Tuning a minibinder against a bacterial DUF4258 domain-containing protein

The starting design is a helical minibinder of 68 residues, modelled lying across strands, loops and a helix of its target, a bacterial DUF4258 domain-containing protein. Every structure and every effect on binding here is a computational prediction, with nothing measured.

Target sequence: MIISFIDKQSHSKGEIYTIKIGERTLRVLFLHHAIERIKKWGIKEEMVVETLILPEEVIIGHRNRYIAHRRYGDHIVRAVYEYEGELPVLLTVYFPYADRYFKGGGVYEDKIFKGI

Starting binder: EPSLRELARRFRGVSLEEALRLLRTDPEFRAFVREIEEELRRVGRREFVRRYPQLAFPAAFFAGAAAQ

Backbone model:
Amino acid sequence: MIISFIDKQSHSKGEIYTIKIGERTLRVLFLHHAIERIKKWGIKEEMVVETLILPEEVIIGHRNRYIAHRRYGDHIVRAVYEYEGELPVLLTVYFPYADRYFKGGGVYEDKIFKGI
Amino acid sequence: EPSLRELARRFRGVSLEEALRLLRTDPEFRAFVREIEEELRRVGRREFVRRYPQLAFPAAFFAGAAAQ
């Protein structure tokens, strides 16, 4: 496994994880809602992290919100995130069929998208 | 020399495992990572995320590791 969660710090809105990937580390705040959805839908945490770091597609939402997509079979991981200063924040995640949401890769603007 | 946006397009969709392999083996991928770090340093994170939304989390990952 090339991803390991090496530290977890409680936060009022969720958990701040320190994630080691190879020789590199990353800190991300996972909101409580995102943690619950990952558990509920059985989404592999490695797929969530991979989608955030190496998305096939990013949708730019309103002010400081983004959606990252990466395909896994006929599904995608759809991760909604933002920044709180320098800290990336995972708001929520979905694992839908790709044909509903995948636009073909690259960067898109979605002025209708308002968040979760 | 390809722009940062062109490099982002070339490496779009690589897996995390492949990205780590490319860091060891591919001068162009290493140059890509170096250019991310240099641009992030030059403009700062807020402006970088505005200019390169497709690289926002990659910048947090790549630059954060370099900054330790």
């Amino acid at each position: 496994m090339i991803i390991s969660f090496i530290d977890k710090q409680s936060h009022s809105k969720g958990e701040i994880y320190t994630i080691k990937i190879g020789e590199r580390t990353l800190r991300v705040l996972f909101l409580h809602h995102a943690i619950e959805r990952i558990k509920k839908w059985g989404i592999k945490e490695e797929m969530v992290v991979e989608t955030l770091i190496l998305p096939e597609e990013v949708i730019i939402g309103h002010r400081n919100r983004y959606i990252a997509h990466r395909r896994y079979g006929d599904h995608i991981v759809r991760a909604v995130y933002e920044y709180e200063g320098e800290l990336p924040v995972l708001l929520t995640v979905y694992f839908p069929y790709a044909d509903r949401y995948f636009k073909g890769g690259g960067v898109y603007e979605d002025k209708i998208f308002k968040g979760i | 020399e390809p722009s940062l946006r062109e490099l982002a397009r070339r490496f779009r969709g690589v897996s995390l495992e492949e990205a780590l392999r490319l860091l060891r083996t591919d001068p162009e991928f290493r140059a890509f990572v170096r250019e991310i770090e240099e641009e992030l340093r030059r403009v700062g994170r807020r402006e970088f995320v505005r200019r390169y939304p497709q690289l926002a989390f990659p910048a947090a990952f790549f630059a954060g590791a370099a900054a330790q």

Binder Phe57 sits among target Leu26, Val28, Leu52, Tyr81 and Pro88, and binder Phe61, a turn along, covers target Ile21, Arg24 and Ile53. Binder Arg45 and Val49 flank target Tyr83. Elsewhere, the backbone of binder Gly13 and Val14 hydrogen-bonds to target Arg70, while binder Leu16 rests against target Ile3, Ile21, Glu50 and Leu54. Each mutant is built on and compared with the incumbent, the best design so far. Mutations are always in the binder.

Gly13Lys + Val49Tyr + Phe57Asn seems to hurt predicted binding badly. The mutant has no reliable pose, so its new contacts are unknown. Asparagine looks a poor match for the hydrophobic pocket around position 57, but lysine in the loop or a bulky tyrosine at 49 could also be responsible.

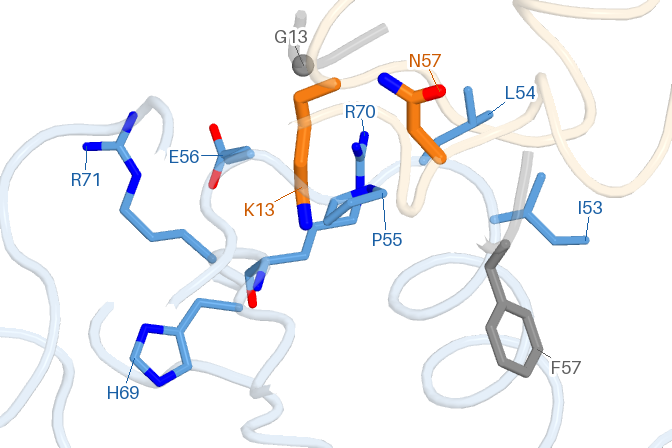
Phe57Asn and Gly13Lys laid onto the earlier design's pose near target Ile53, Glu56 and Arg70, with old side chains gray, new ones orange and target residues blue. Here and below, any dashes link polar atoms that lie close in one sampled model; the text follows the consensus of the predictions, so the two can differ.

With Phe61Met in place, the binder is predicted to roughly match the incumbent. Methionine keeps target Ile21 and Ile53 but lets go of Arg24, and the backbone hydrogen bond from binder Phe57 to target Tyr83 disappears. A flexible hydrophobic chain apparently can stand in for the ring. The mutation is not kept.

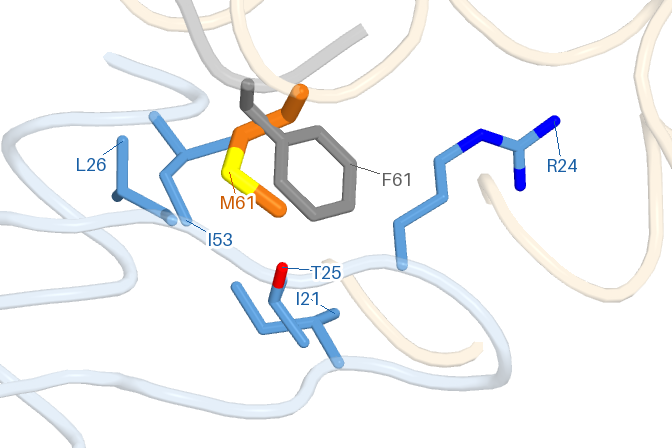
Phe61Met beside target Ile21, Arg24 and Ile53.

Once Val14Asp is present, the binder's hold is expected to loosen sharply. Valine touches target Leu54 and bonds through its backbone to target Arg70, whereas aspartate hardly reaches either. Binder Leu16 also loses its backbone bond to target Glu50. An acid near arginine may look attractive, but placing a charge against leucine probably unsettles the loop.

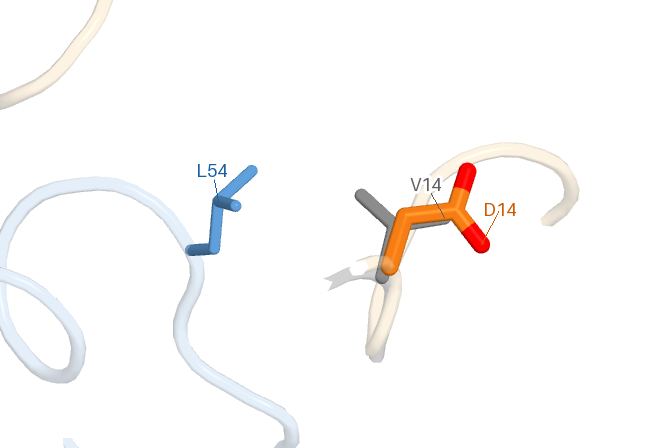
Val14Asp next to target Leu54.

If Val33Met + Phe57Tyr + Phe61Tyr is made, predicted binding is far poorer. Tyr57 retains target Val28, Leu52 and Pro88 and adds Ile53, but loses Leu26, Tyr81 and the backbone bond to Tyr83. Tyr61 gives up target Ile53 and hydrogen-bonds to the backbone of Ile21, while Met33 finds no lasting partner. Burying hydroxyls in greasy surroundings may be the cost, though no one mutation can be blamed.

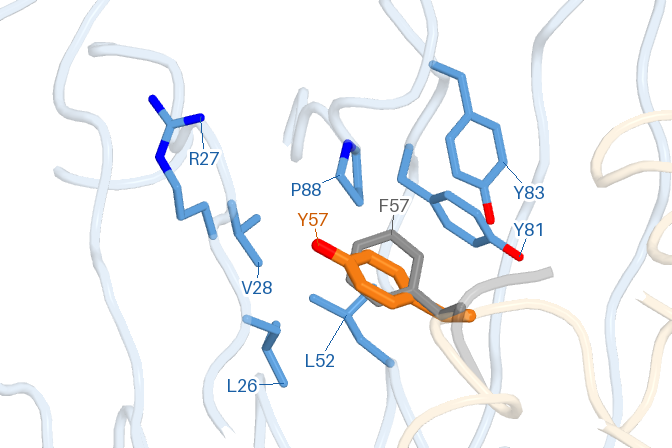
Phe57Tyr among target Leu26, Val28, Leu52, Tyr81 and Pro88.

Modelling suggests that with Arg12His + Val49Leu + Ala60Trp the binder loses affinity. The shorter His12 keeps target Glu56 but not Gly105 or Gly106, Leu49 keeps target Tyr83 but not Tyr66, and Trp60 only grazes target Glu86 despite its size. Binder Ala56 and Phe57 also lose their backbone bonds to target Tyr83, so the damage may be spread around.

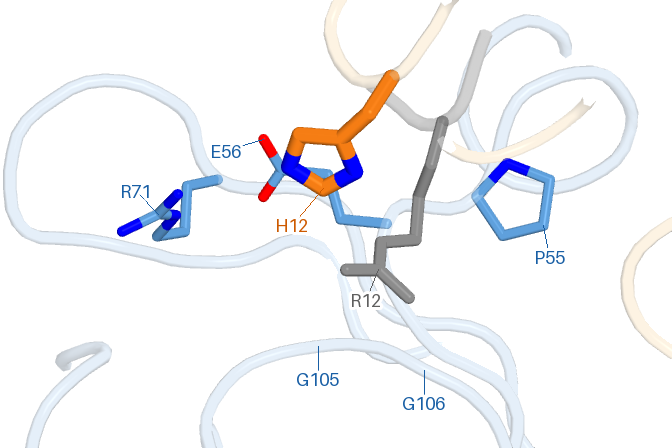
Arg12His near target Glu56, Gly105 and Gly106.

Ala19Pro appears to do serious harm to computed binding. The alanine only brushes target Leu54, yet the mutant cannot be placed with confidence. Proline lacks the amide hydrogen that a helix relies on, so it plausibly distorts the helix carrying binder Leu16 and Leu20.

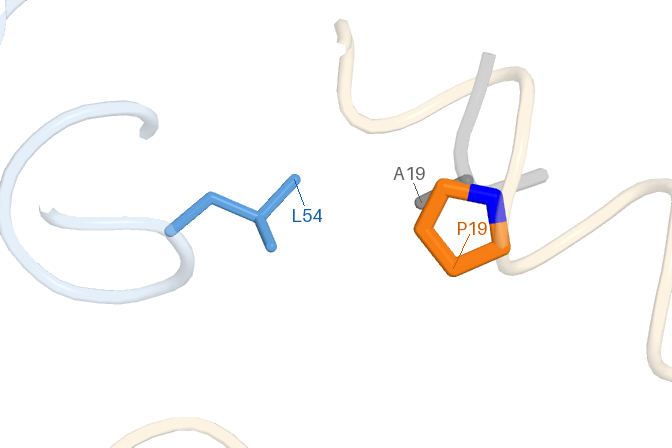
Ala19Pro beside target Leu54.

With Val49Ile + Ala60Gln in place, the binder is predicted to outperform the incumbent, and both mutations carry forward. Ile49 lies against target Tyr66 and Tyr83 as valine does. Where alanine falls short, Gln60 reaches target Leu26 and Pro88 and hydrogen-bonds to the backbone of Glu86. Binder Phe57 trades contact with target Val28 for Tyr83, and the backbone bonds to that tyrosine are lost. The added reach and bulk presumably outweigh this, but the credit cannot be divided.

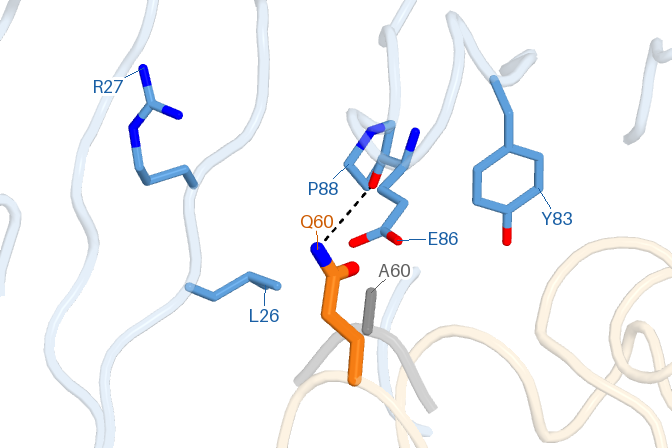
Ala60Gln with target Leu26, Glu86 and Pro88.

Given Ile49Arg, the binder's grip is expected to stay about the same, so isoleucine remains. Arginine leaves target Tyr66, stays on Tyr83 and adds a hydrogen bond to the backbone of Gly85. Its long carbon stem probably supplies some packing while its polar tip makes up the rest.

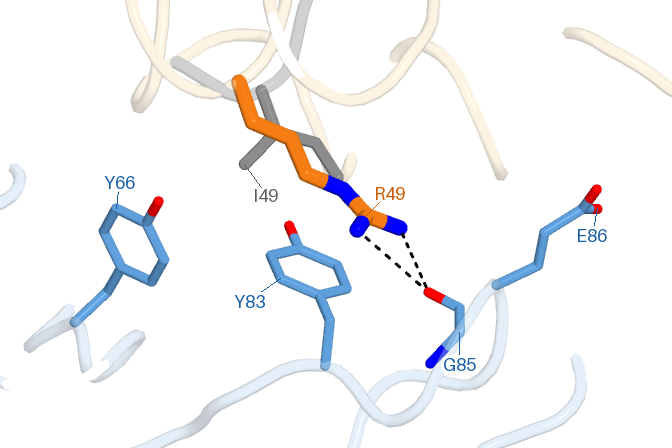
Ile49Arg near target Tyr66, Tyr83 and Gly85.

If Gly13Ala + Phe62Tyr is introduced, binding is expected to be much poorer. Position 13 loses its backbone bond to target Arg70, while position 62 stays at the fringe with either ring. I suspect the loop needs a backbone shape that glycine adopts more easily, although Gly13Ala is not tested alone.

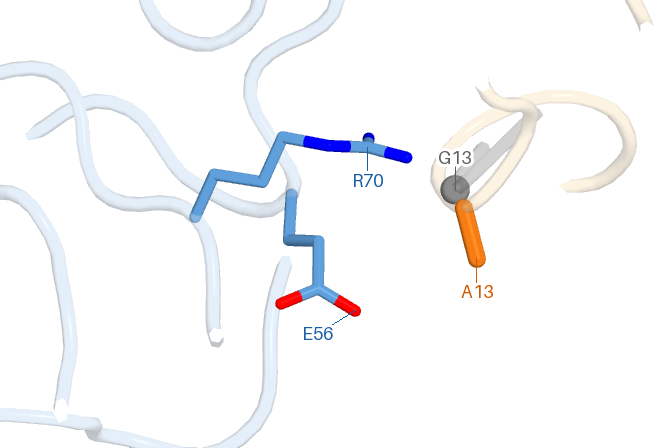
Gly13Ala beside target Glu56 and Arg70.

Upon Phe61Val, the modelled binder roughly retains its affinity, and the incumbent stands. Valine holds target Ile21 and Ile53 and exchanges Arg24 for Leu26. As with methionine, covering those isoleucines seems to matter more than being aromatic.

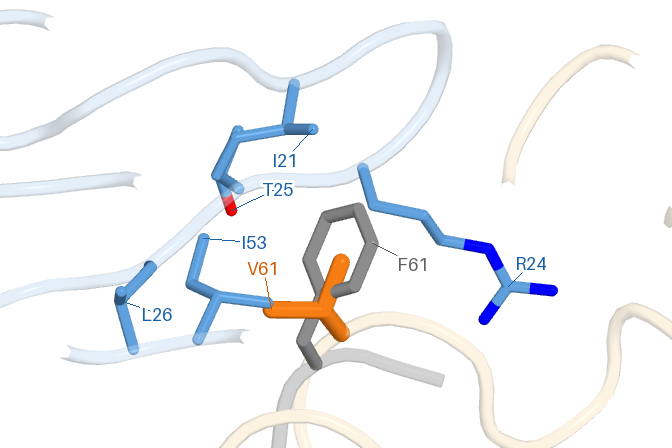
Phe61Val among target Ile21, Leu26 and Ile53.

The prediction for Glu17Arg + Ile49Val + Gln54His is that it hurts binding a great deal. Position 17 still touches target Ile2 despite the charge reversal, and His54 adds target Val58 to Val107. Val49 keeps target Tyr66, but both it and binder Phe57 come off target Tyr83. That may contribute, though these modest shifts do not fully explain so large a drop.

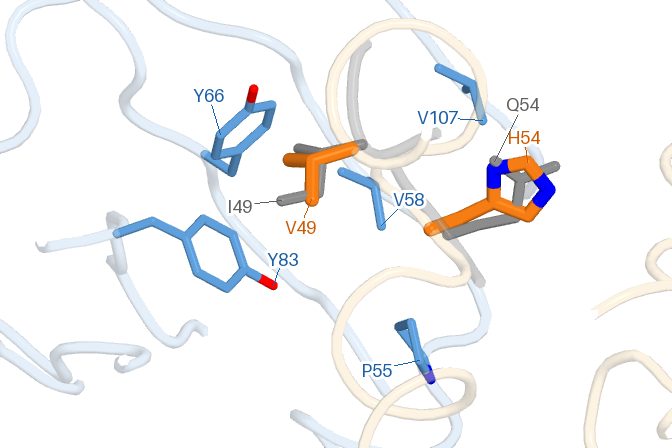
Gln54His and Ile49Val with target Val58, Tyr66, Tyr83 and Val107.

With Arg12His + Leu20Ile + Phe57Leu in place, the binder falls far below the incumbent in predicted binding. His12 loses target Gly105 while gaining a hydrogen bond to the backbone of Glu56, and Ile20 preserves the contacts with target Ile2 and Ile21. Leu57 keeps target Leu52, Tyr81 and Pro88 but misses Leu26, Ile53 and Tyr83. A partly filled pocket is one possible cause, and the missing arginine is another.

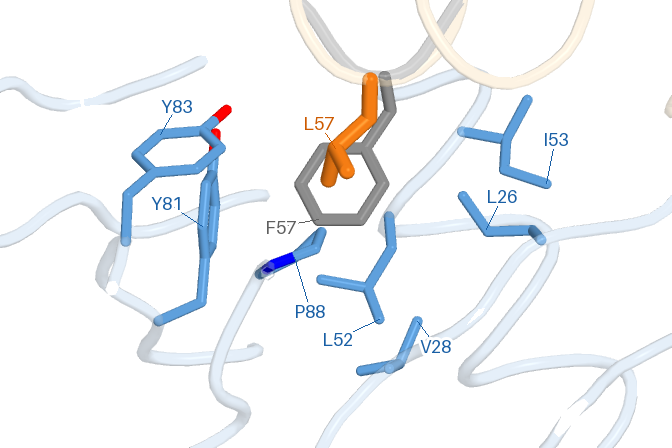
Phe57Leu among target Leu26, Leu52, Ile53, Tyr81, Tyr83 and Pro88.

When Arg12Glu + Ala65Gly is present, the computed hold weakens greatly. Glu12 still meets target Glu56 and Gly105 and even bonds to the backbone of Gly106, but it sets one acid beside another. Gly65 loses an already faint contact with target Arg24, and binder Phe57 slips off target Ile53 and Tyr83. Charge repulsion is a reasonable guess, with added flexibility from glycine not excluded.

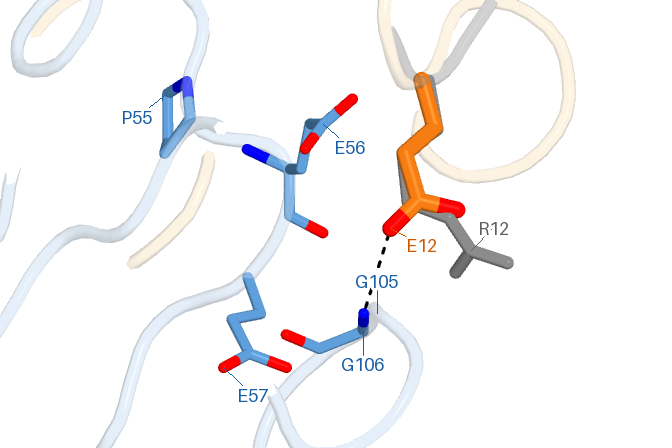
Arg12Glu near target Glu56, Glu57, Gly105 and Gly106.

If Leu16Arg + Ile49Thr is made, binding is predicted to be far weaker, and no dependable pose emerges. In the incumbent, Leu16 nestles among target Ile3, Ile21, Glu50, Ile53 and Leu54. That mostly hydrophobic patch probably takes a charge badly, and threonine also offers less nonpolar surface to target Tyr66 and Tyr83.

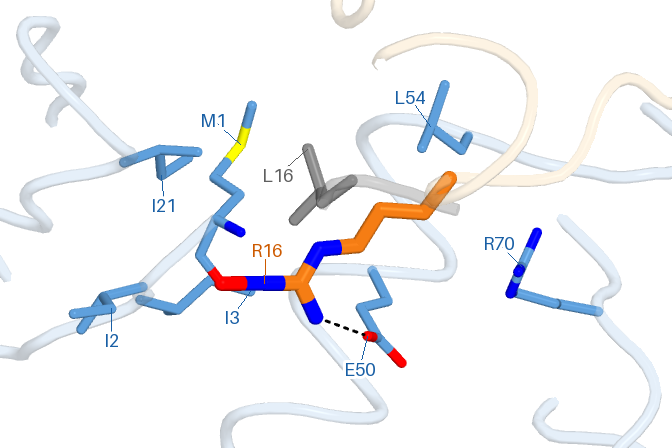
Leu16Arg with target Ile3, Ile21, Glu50 and Leu54.

Modelling indicates that Ile49Ser costs the binder a great deal of affinity. Serine sustains no contact with the target, abandoning its Tyr66 and Tyr83. Binder Pro53 also leaves target Val58, and binder Phe57 leaves target Tyr83. Since arginine is tolerated here, the trouble is probably too little side chain to lay against the rings, more than polarity as such.

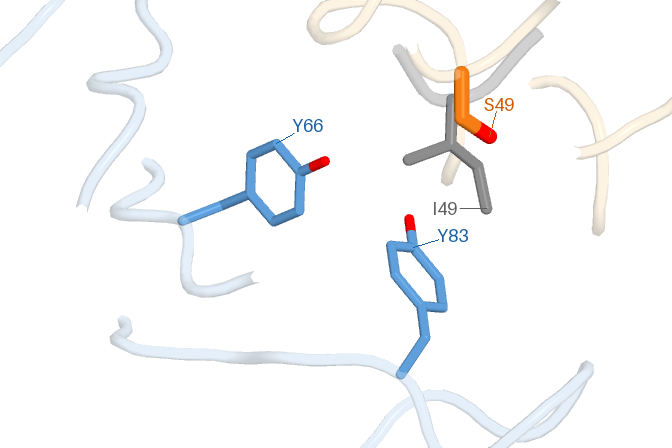
Ile49Ser beside target Tyr66 and Tyr83.

Leu16Met + Leu20Phe + Phe61Glu looks very damaging to predicted binding, and the mutant's placement is uncertain. All three original residues touch target Ile21, so one patch is being changed from several sides. Glutamate against the target's isoleucines is an obvious suspect, but crowding from the other replacements is also possible.

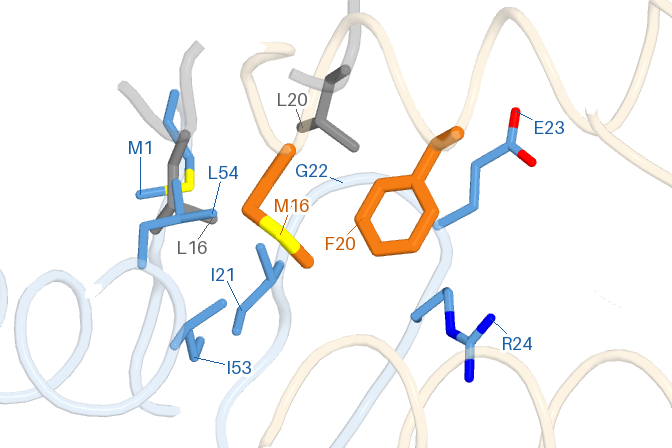
Leu16Met and Leu20Phe near target Ile21, Ile53 and Leu54.

With Phe57Ile in place, the binder is predicted to beat the incumbent, and it takes over. Isoleucine touches the same target residues as the ring: Leu26, Leu52, Ile53, Tyr81, Tyr83 and Pro88. Binder Phe61 gains a backbone hydrogen bond to target Arg24, while binder Gln60 releases target Leu26. The pocket contacts alone do not explain the gain. Perhaps the compact, beta-branched side chain lets the helix seat better.

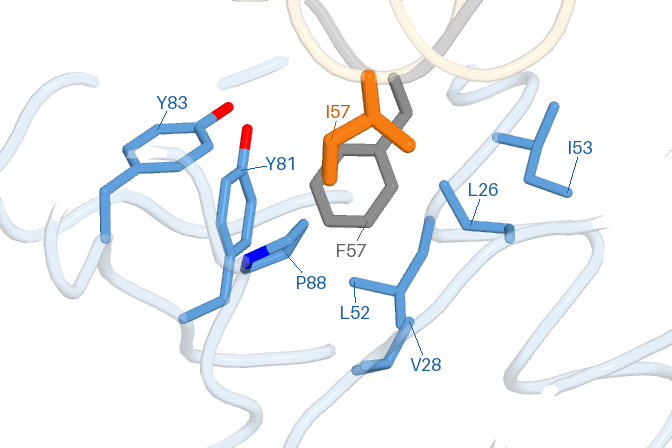
Phe57Ile among target Leu26, Leu52, Ile53, Tyr81, Tyr83 and Pro88.

Provided Arg45Phe + Gln54Asn + Pro58Thr is present, the binder's hold is expected to tighten, and all three are kept. Phe45 gives up arginine's hydrogen bond to the backbone of target Gly85, stays against Glu86 and adds Tyr83. Asn54 keeps target Val58 and Val107. Thr58 replaces proline's packing against target Ile53 with a hydrogen bond to that residue's backbone. Aromatic packing and the new bond are both plausible contributors, but neither is isolated.

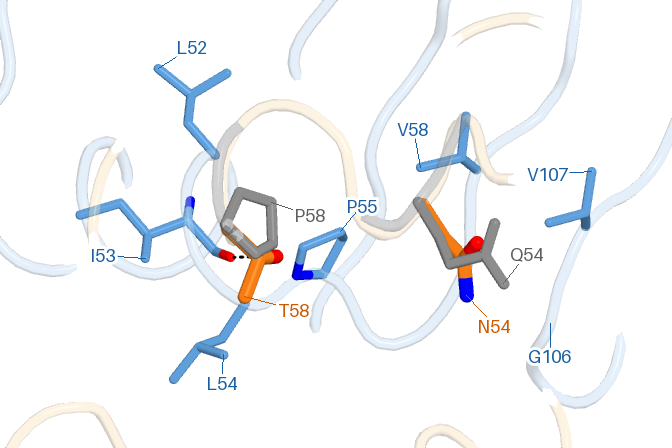
Gln54Asn and Pro58Thr with target Ile53, Val58 and Val107.

The best design overall carries Arg45Phe + Val49Ile + Gln54Asn + Phe57Ile + Pro58Thr + Ala60Gln. It is predicted to bind far better than the starting design, with a confidently modelled interface.

Final binder: EPSLRELARRFRGVSLEEALRLLRTDPEFRAFVREIEEELRRVGFREFIRRYPNLAITAQFFAGAAAQ

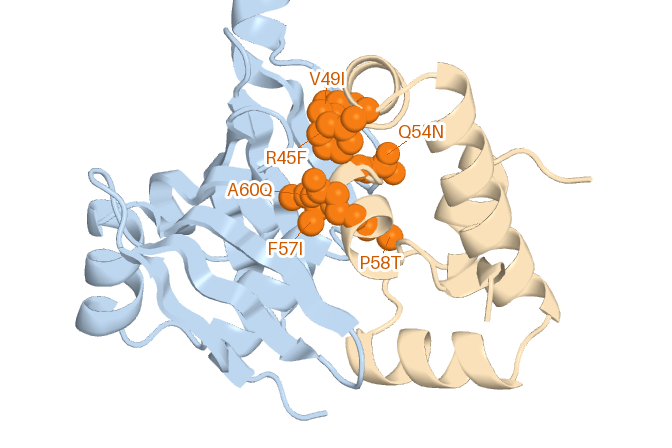
The whole final complex, with the target pale blue, the binder pale orange and side chains that differ from the start as orange spheres.

For this target, the predictions favor well-fitted hydrophobic side chains bordered by hydrogen bonds to the target's backbone. Binder position 57 does best with isoleucine in the pocket around target Leu52 and Tyr81. Position 49 needs enough carbon to rest on target Tyr83, which isoleucine or arginine supplies, and position 61 covers target Ile21 and Ile53 about equally well as phenylalanine, methionine or valine. Binder Phe45, Asn54, Thr58 and Gln60 are favored as parts of combinations. Across the interface, the best models keep binder Leu16 on its hydrophobic patch, Arg12 beside target Glu56, and binder Gly13 and Val14 presenting their backbone to target Arg70.

The clearest things to avoid in the binder are aspartate at 14, proline at 19 and serine at 49, each predicted to be very costly alone. The predictions also lean against polar groups or leucine at 57, charges at 16 or 61, and replacing Arg12 or Gly13, though that evidence comes only from mutants with several changes.